# A nanobody against an actinomycete DUF5753 protein

The surface this nanobody covers is a run of short helices and loops on a DUF5753 domain-containing protein from Actinomycetes. It mixes serines and exposed backbone with valine, proline, tyrosine and arginine side chains. All structures and binding outcomes described here come from computation, not measurement.

Target sequence: MGVDVVLVRVERKGTSPKRRHARQVAVVLDTQDRFARLCVSSSLPMLSRADPYGTLVLTRQETNQFVSEVEAESVRSEDPELKDLLGEVLGLARCCEAQEGSELRLEGD

Starting nanobody: DVQLQESGGGLVQAGGSLRLSCAASGSISSFKSMGWWRQAPGKEREFVARIFRNGTTFLADSVKGRFTISIDSAENTLALQMNRLKPEDTAVYYCFAVNDPMYWGQGTQVTVSS

Here is the predicted structure of the unmutated complex.
Amino acid sequence: MGVDVVLVRVERKGTSPKRRHARQVAVVLDTQDRFARLCVSSSLPMLSRADPYGTLVLTRQETNQFVSEVEAESVRSEDPELKDLLGEVLGLARCCEAQEGSELRLEGD
Amino acid sequence: DVQLQESGGGLVQAGGSLRLSCAASGSISSFKSMGWWRQAPGKEREFVARIFRNGTTFLADSVKGRFTISIDSAENTLALQMNRLKPEDTAVYYCFAVNDPMYWGQGTQVTVSS
């Protein structure tokens, strides 16, 4: 049921929109379903959209809001394992914000 | 536009039961998930329960074993059965639904007296 956080680089080959190529650059695996449980129980706009049974692709603007939400949850949490996981998630999300042509994907099972 | 309307709130003695309903203006089967949040005065909104389209349910630890979430497709409603209510369950209960964007109801008051 976990929700993995995947950093993807999207490249266009040629001029055709159908020839876009997406390459996984990095992933934070949601072992033990900690991130999924946080998302399911969240009322925050981006975290609550995560789907443990599907894929959510965030735009760069949506990723900015996602970063703010994960930061807030990291500060609030008293679970050191969750804090460590959220730190890794923040790392990928911030890379996505900094890199044109990147996407952040929240991938459920 | 989806509109959600909660009903079933009210005043109940501790140990009692209430059943909340949430009616949707659109087909409830089109949502990825639905659920309930609650907010007590002076506190942050708190997750209560969520049900996904595949039938999987999640409940907050504070209500596990006491609350049950369900969908009635024939009535096009989401329900929350609340048993063994405690004064700590006193709050405004909000229905929500997710189909990008999220939709919220107006809330229904539940008051549990000791």

Residues are numbered sequentially along each chain, not by an antibody scheme. Each round makes substitutions in the template, meaning the best nanobody so far, and is judged against it. Target residues are always labelled as such; all others belong to the binder.

## CDR2 and the neighbouring charges

Round 1 makes p.Phe58Leu in CDR2, where the phenylalanine rests against target Met1 and Val40. The variant underperforms the template in silico by a wide margin. No reliable bound arrangement emerges, suggesting that leucine, though hydrophobic, cannot stand in for the broad ring.

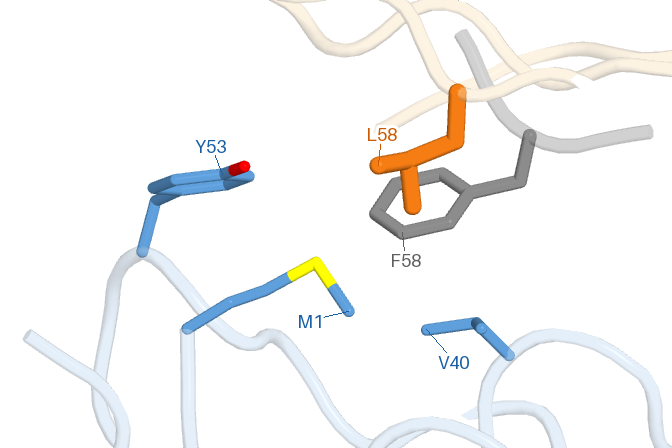
The p.Phe58Leu site, with the old side chain gray, the new one orange, and target Met1, Val40 and Tyr53 blue. Throughout, dashed lines are the polar contacts of just the one model drawn; the text follows the consensus of the predictions, so the two can differ.

Round 2 introduces p.Arg50Gln. This CDR2 arginine hydrogen-bonds to the backbone of target Val40 and Ser48 and also lies against that valine. The design underperforms badly in silico and cannot be placed with confidence. Glutamine can donate hydrogen bonds, but is probably too short to bridge both backbone sites.

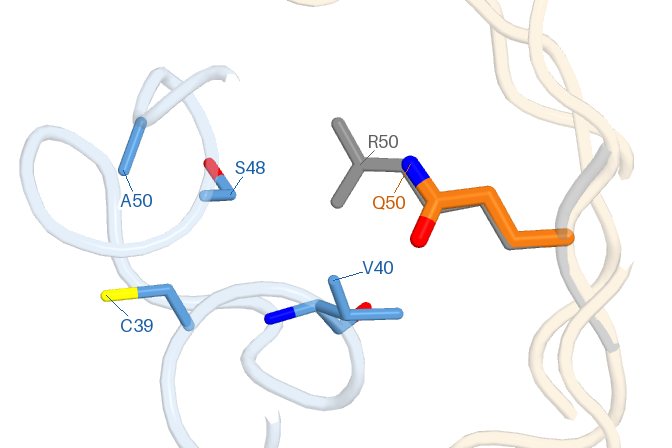
The p.Arg50Gln variant laid onto the template's pose, near target Cys39, Val40 and Ser48.

Round 3 combines p.Asn54Asp + p.Asp100Ser. Asn54 in CDR2 grazes target Tyr53, while Asp100 in CDR3 forms a salt bridge with target Arg49. In silico, the pair greatly underperforms, leaving no trustworthy complex. Losing the charge pair is a plausible cause, although the new charge at position 54 may contribute.

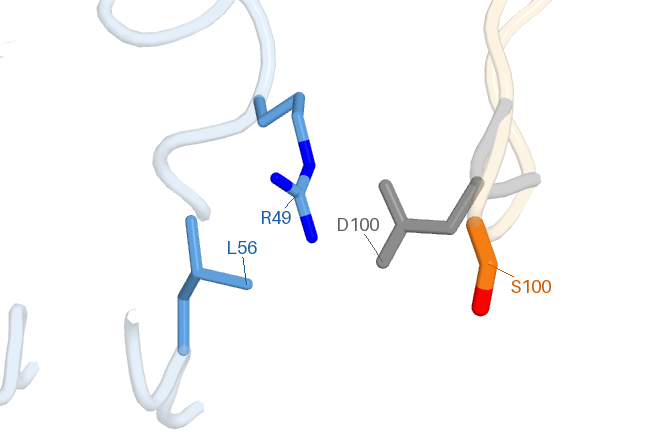
The p.Asp100Ser substitution superimposed on the template's pose, with target Arg49 and Leu56.

Round 4 tries p.Lys32Glu + p.Asp100Leu, replacing a CDR1 lysine that brushes target Asp51 and the aspartate paired with target Arg49. It underperforms severely in silico, with no dependable binding geometry. Leucine cannot form a salt bridge, and glutamate may repel target Asp51; the two effects cannot be separated.

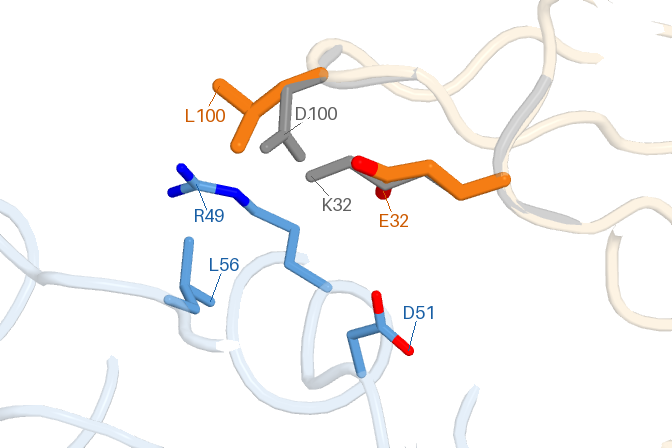
An overlay of p.Lys32Glu + p.Asp100Leu on the template's pose, beside target Arg49 and Asp51.

In round 5, p.Phe52Ala replaces a CDR2 ring that touches target Val40, Pro52 and Tyr53. The variant heavily underperforms in silico, and its position on the target becomes uncertain. A methyl group presumably leaves most of this nonpolar patch uncovered.

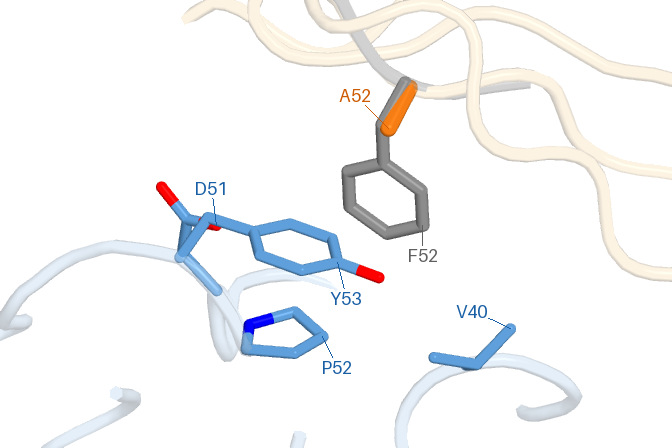
The p.Phe52Ala variant in the template's pose, facing target Val40, Pro52 and Tyr53.

## Across the three CDRs

Round 6 brings p.Thr56Ala + p.Met102Leu. Thr56 in CDR2 sits against target Tyr53, and Met102 in CDR3 against target Ser48. The pair outperforms the template in silico, and both substitutions are carried forward. Ala56 keeps the tyrosine contact, while Leu102 meets target Pro45 and Arg49. Branched leucine may fit the proline ring and the arginine's carbon chain well, but neither substitution can be credited alone.

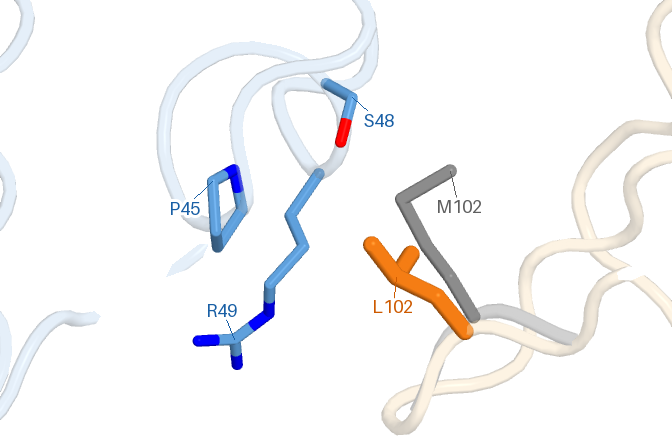
The p.Met102Leu site with target Pro45, Ser48 and Arg49.

Round 7 makes p.Ile28Val at a CDR1 position with no lasting target contact. The variant performs about level with the template in silico and is not kept. Valine makes no stable contact either, which probably explains the indifference.

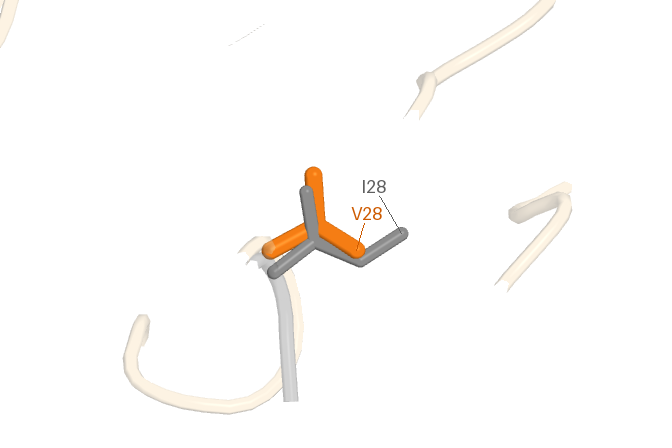
The p.Ile28Val site, with no target residue near enough to draw.

Round 8 applies p.Arg50Ala to the arginine linking the backbone of target Val40 and Ser48. In silico it underperforms by far, yielding no convincing complex. Alanine has neither reach nor side-chain donors, so the loss of those hydrogen bonds is the likely cause.

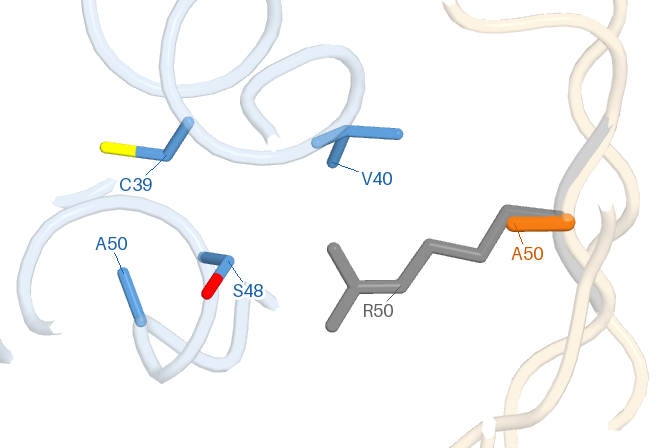
The p.Arg50Ala variant overlaid on the template's pose, near target Val40 and Ser48.

Round 9 pairs p.Arg50Tyr + p.Leu102Thr, changing the same backbone-binding arginine and the leucine against target Pro45 and Arg49. The result greatly underperforms in silico and has no well-defined placement. A rigid ring with a single hydroxyl seems a poor mimic of arginine, though threonine may add its own cost.

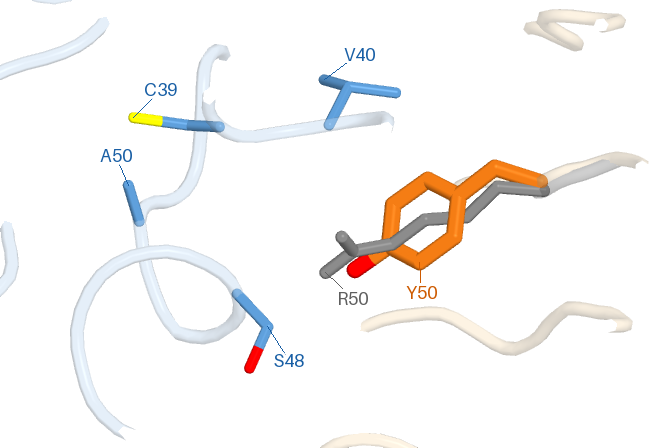
The p.Arg50Tyr substitution set in the template's pose, with target Cys39, Val40 and Ser48.

Round 10 makes p.Leu102Arg, again replacing the leucine that touches target Pro45 and Arg49. This design outperforms in silico and becomes the template. Arg102 retains both contacts and adds hydrogen bonds to target Ser48 and to the backbone of target Ser43 and Pro45. Its long stem apparently preserves the packing while its guanidinium tip reaches nearby oxygens, outweighing any repulsion from target Arg49.

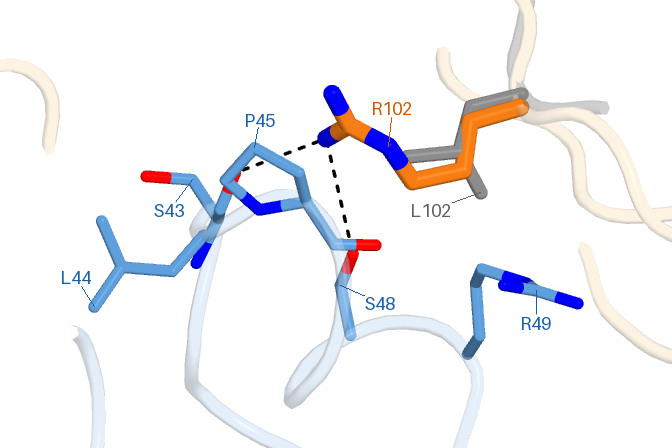
The p.Leu102Arg site among target Ser43, Pro45, Ser48 and Arg49.

## The target backbone and adjoining side chains

Round 11 tests p.Arg50Asn at the residue bonded to the backbone of target Val40 and Ser48. The variant underperforms sharply in silico, and no credible bound model results. Like glutamine, asparagine is polar but shorter and neutral, so polarity alone appears insufficient here.

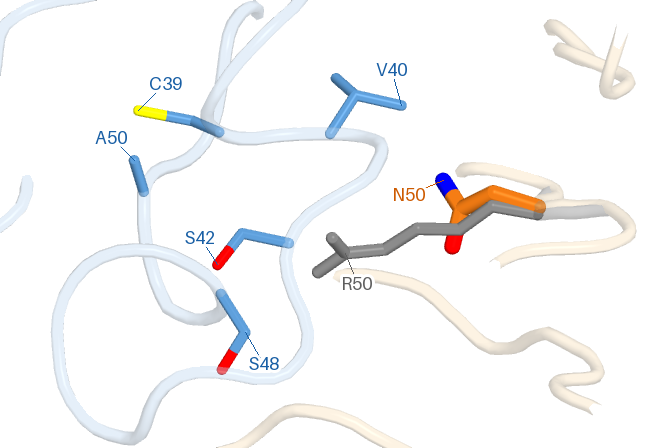
The p.Arg50Asn variant laid onto the template's pose, near target Val40, Ser42 and Ser48.

Round 12 combines p.Phe52Glu + p.Phe58Tyr. Phe52 covers target Val40, Pro52 and Tyr53, while Phe58 in this template touches target Met1, Val40 and Tyr53. Together they underperform drastically in silico, leaving the binding arrangement unresolved. Burying a carboxylate against nonpolar surface is probably costly, although this round cannot apportion the loss.

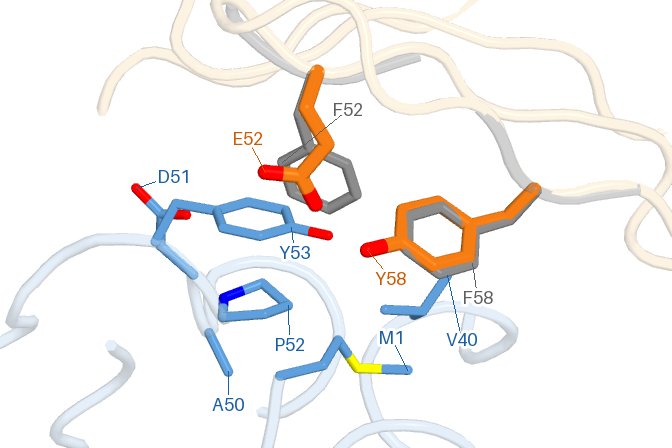
An overlay of p.Phe52Glu + p.Phe58Tyr on the template's pose, with target Met1, Val40, Pro52 and Tyr53.

Round 13 alters CDR3 with p.Asp100Phe + p.Arg102Met. Asp100 pairs with target Arg49, and Arg102 hydrogen-bonds to target Ser43, Pro45 and Ser48. In silico, the design underperforms by a large margin. It still has a modelled interface, with Phe100 against target Arg49 and Met102 against target Ser48. Simple packing seems not to repay the combined loss of the salt bridge and hydrogen bonds.

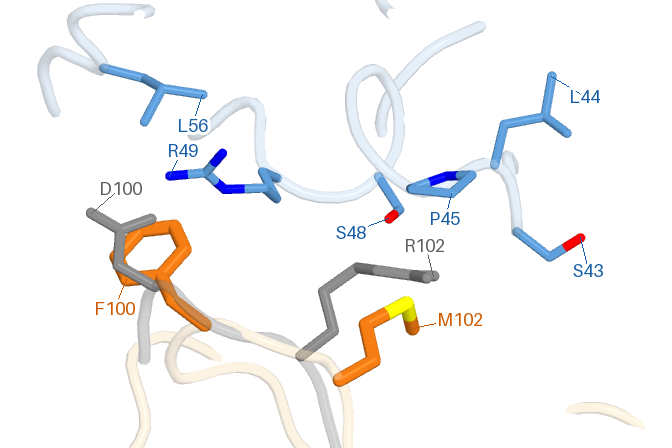
The p.Asp100Phe + p.Arg102Met sites with target Ser43, Pro45, Ser48 and Arg49.

Round 14 introduces p.Arg50Leu + p.Arg102Tyr. The first arginine bonds to the backbone of target Val40 and Ser48, the second to that of target Ser43 and Pro45. The variant strongly underperforms in silico and cannot be positioned reliably. Judging by the earlier single substitutions, losing Arg50 could suffice, so little is learned about Tyr102.

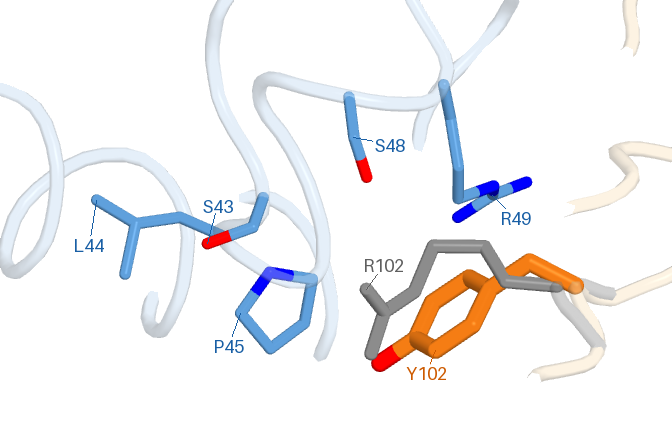
The p.Arg102Tyr substitution superimposed on the template's pose, beside target Ser43, Pro45, Ser48 and Arg49.

## Around target Val40

Round 15 makes p.Asn54Ser + p.Phe58Tyr. Asn54 now rests on target Tyr53, and Phe58 on target Met1, Val40 and Tyr53. The design roughly matches the template in silico, and neither substitution is kept.

Ser54 only skims target Tyr53, while Tyr58 lies against target Val40 and Pro52. Arg50 gains a backbone hydrogen bond to target Cys39 and shifts its packing from target Val40 to Ser48. Meanwhile, Phe52 loses target Tyr53, Arg102 loses target Arg49, and Lys32 approaches that like-charged target arginine. These changes may roughly cancel. That Tyr58 is tolerated here points to Glu52 as the main problem in round 12.

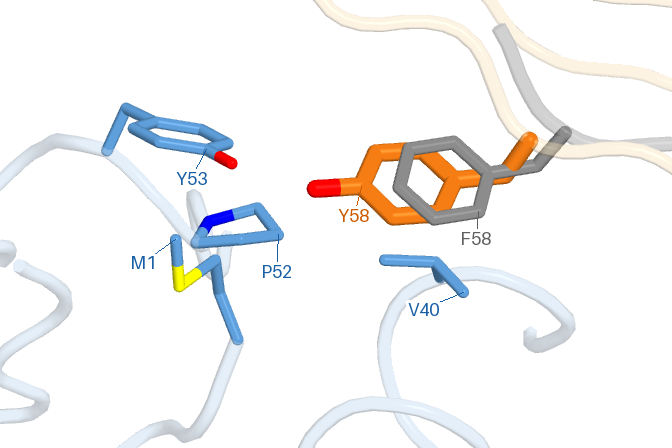
The p.Phe58Tyr site with target Met1, Val40, Pro52 and Tyr53.

In round 16, p.Phe58Ile replaces the ring touching target Met1, Val40 and Tyr53. The variant underperforms in silico. Ile58 keeps the methionine and valine contacts but loses the tyrosine, and new contacts from Phe47 to target Val40 and Val98 to target Arg49 apparently do not compensate. An aromatic ring seems to span this patch better. The loss is smaller than with leucine in round 1, but the templates differ.

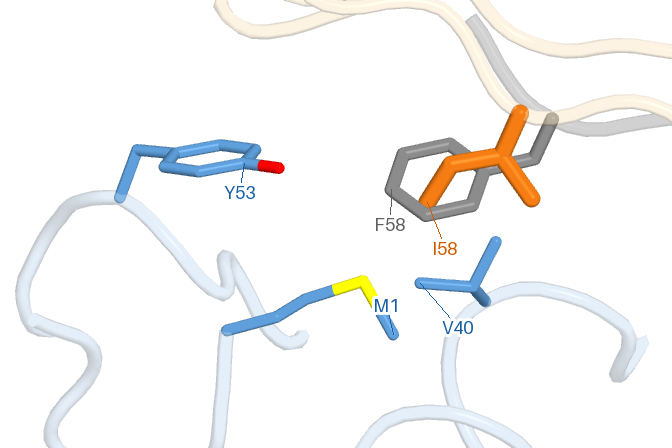
The p.Phe58Ile site beside target Met1, Val40 and Tyr53.

Round 17 tries p.Arg50Met + p.Arg102Met, replacing the arginines that between them bond to target Val40, Ser43, Pro45 and Ser48. It underperforms greatly in silico, with no secure placement. Methionine is long and flexible but lacks charge and side-chain donors, suggesting that length alone is not enough at one or both positions.

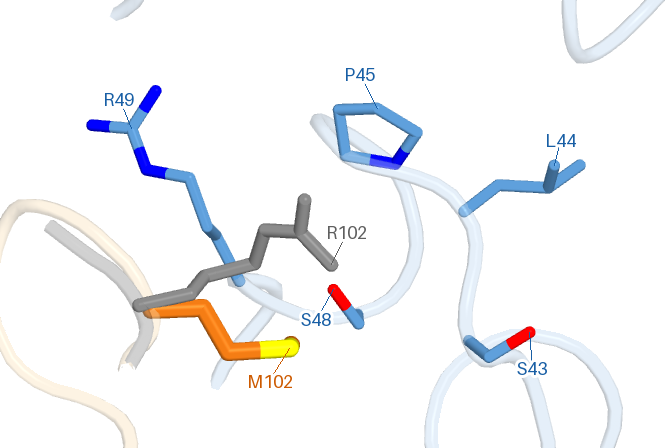
The p.Arg102Met substitution laid onto the template's pose, near target Ser43, Pro45, Ser48 and Arg49.

## The whole interface

The best design is the template from round 10, carrying p.Thr56Ala + p.Met102Arg relative to the starting nanobody, which it far outperforms in silico. Its interface is predicted with confidence.

Final sequence: DVQLQESGGGLVQAGGSLRLSCAASGSISSFKSMGWWRQAPGKEREFVARIFRNGATFLADSVKGRFTISIDSAENTLALQMNRLKPEDTAVYYCFAVNDPRYWGQGTQVTVSS

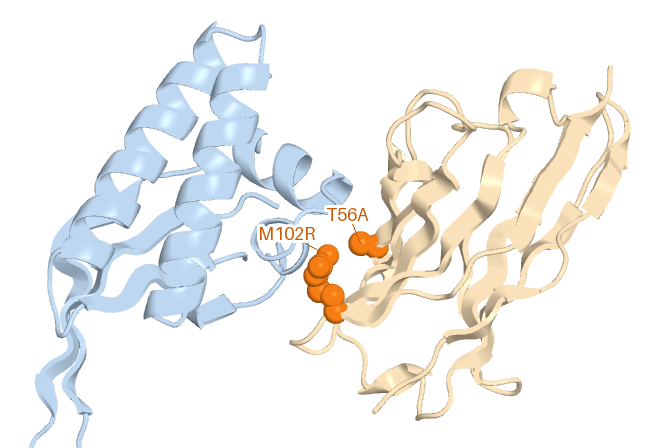
The final complex, with the target pale blue, the binder pale orange, and the side chains changed by p.Thr56Ala + p.Met102Arg as orange spheres.

The predictions favor long hydrogen-bond donors that reach the target's backbone. Arg50 bridges target Val40 and Ser48, and every variant lacking it fares far worse. Arg102 reaches target Ser43, Pro45 and Ser48, and is the only substitution that improves predicted binding on its own. An acidic residue at position 100, opposite target Arg49, also appears preferred, although Asp100 is never changed alone.

Over target Val40, Pro52 and Tyr53, the predictions favor aromatic rings: phenylalanine at position 52, and phenylalanine or possibly tyrosine at 58. A small alanine suffices at 56, and isoleucine and valine do equally well at 28. Framework Trp37, Phe47 and Trp104 cover target Ser41 to Ser43 but remain untested.

The changes to avoid, on this computed evidence, are replacing Arg50, making position 52 small or acidic, making position 58 aliphatic, and trading CDR3's salt bridge and hydrogen bonds for hydrophobic bulk.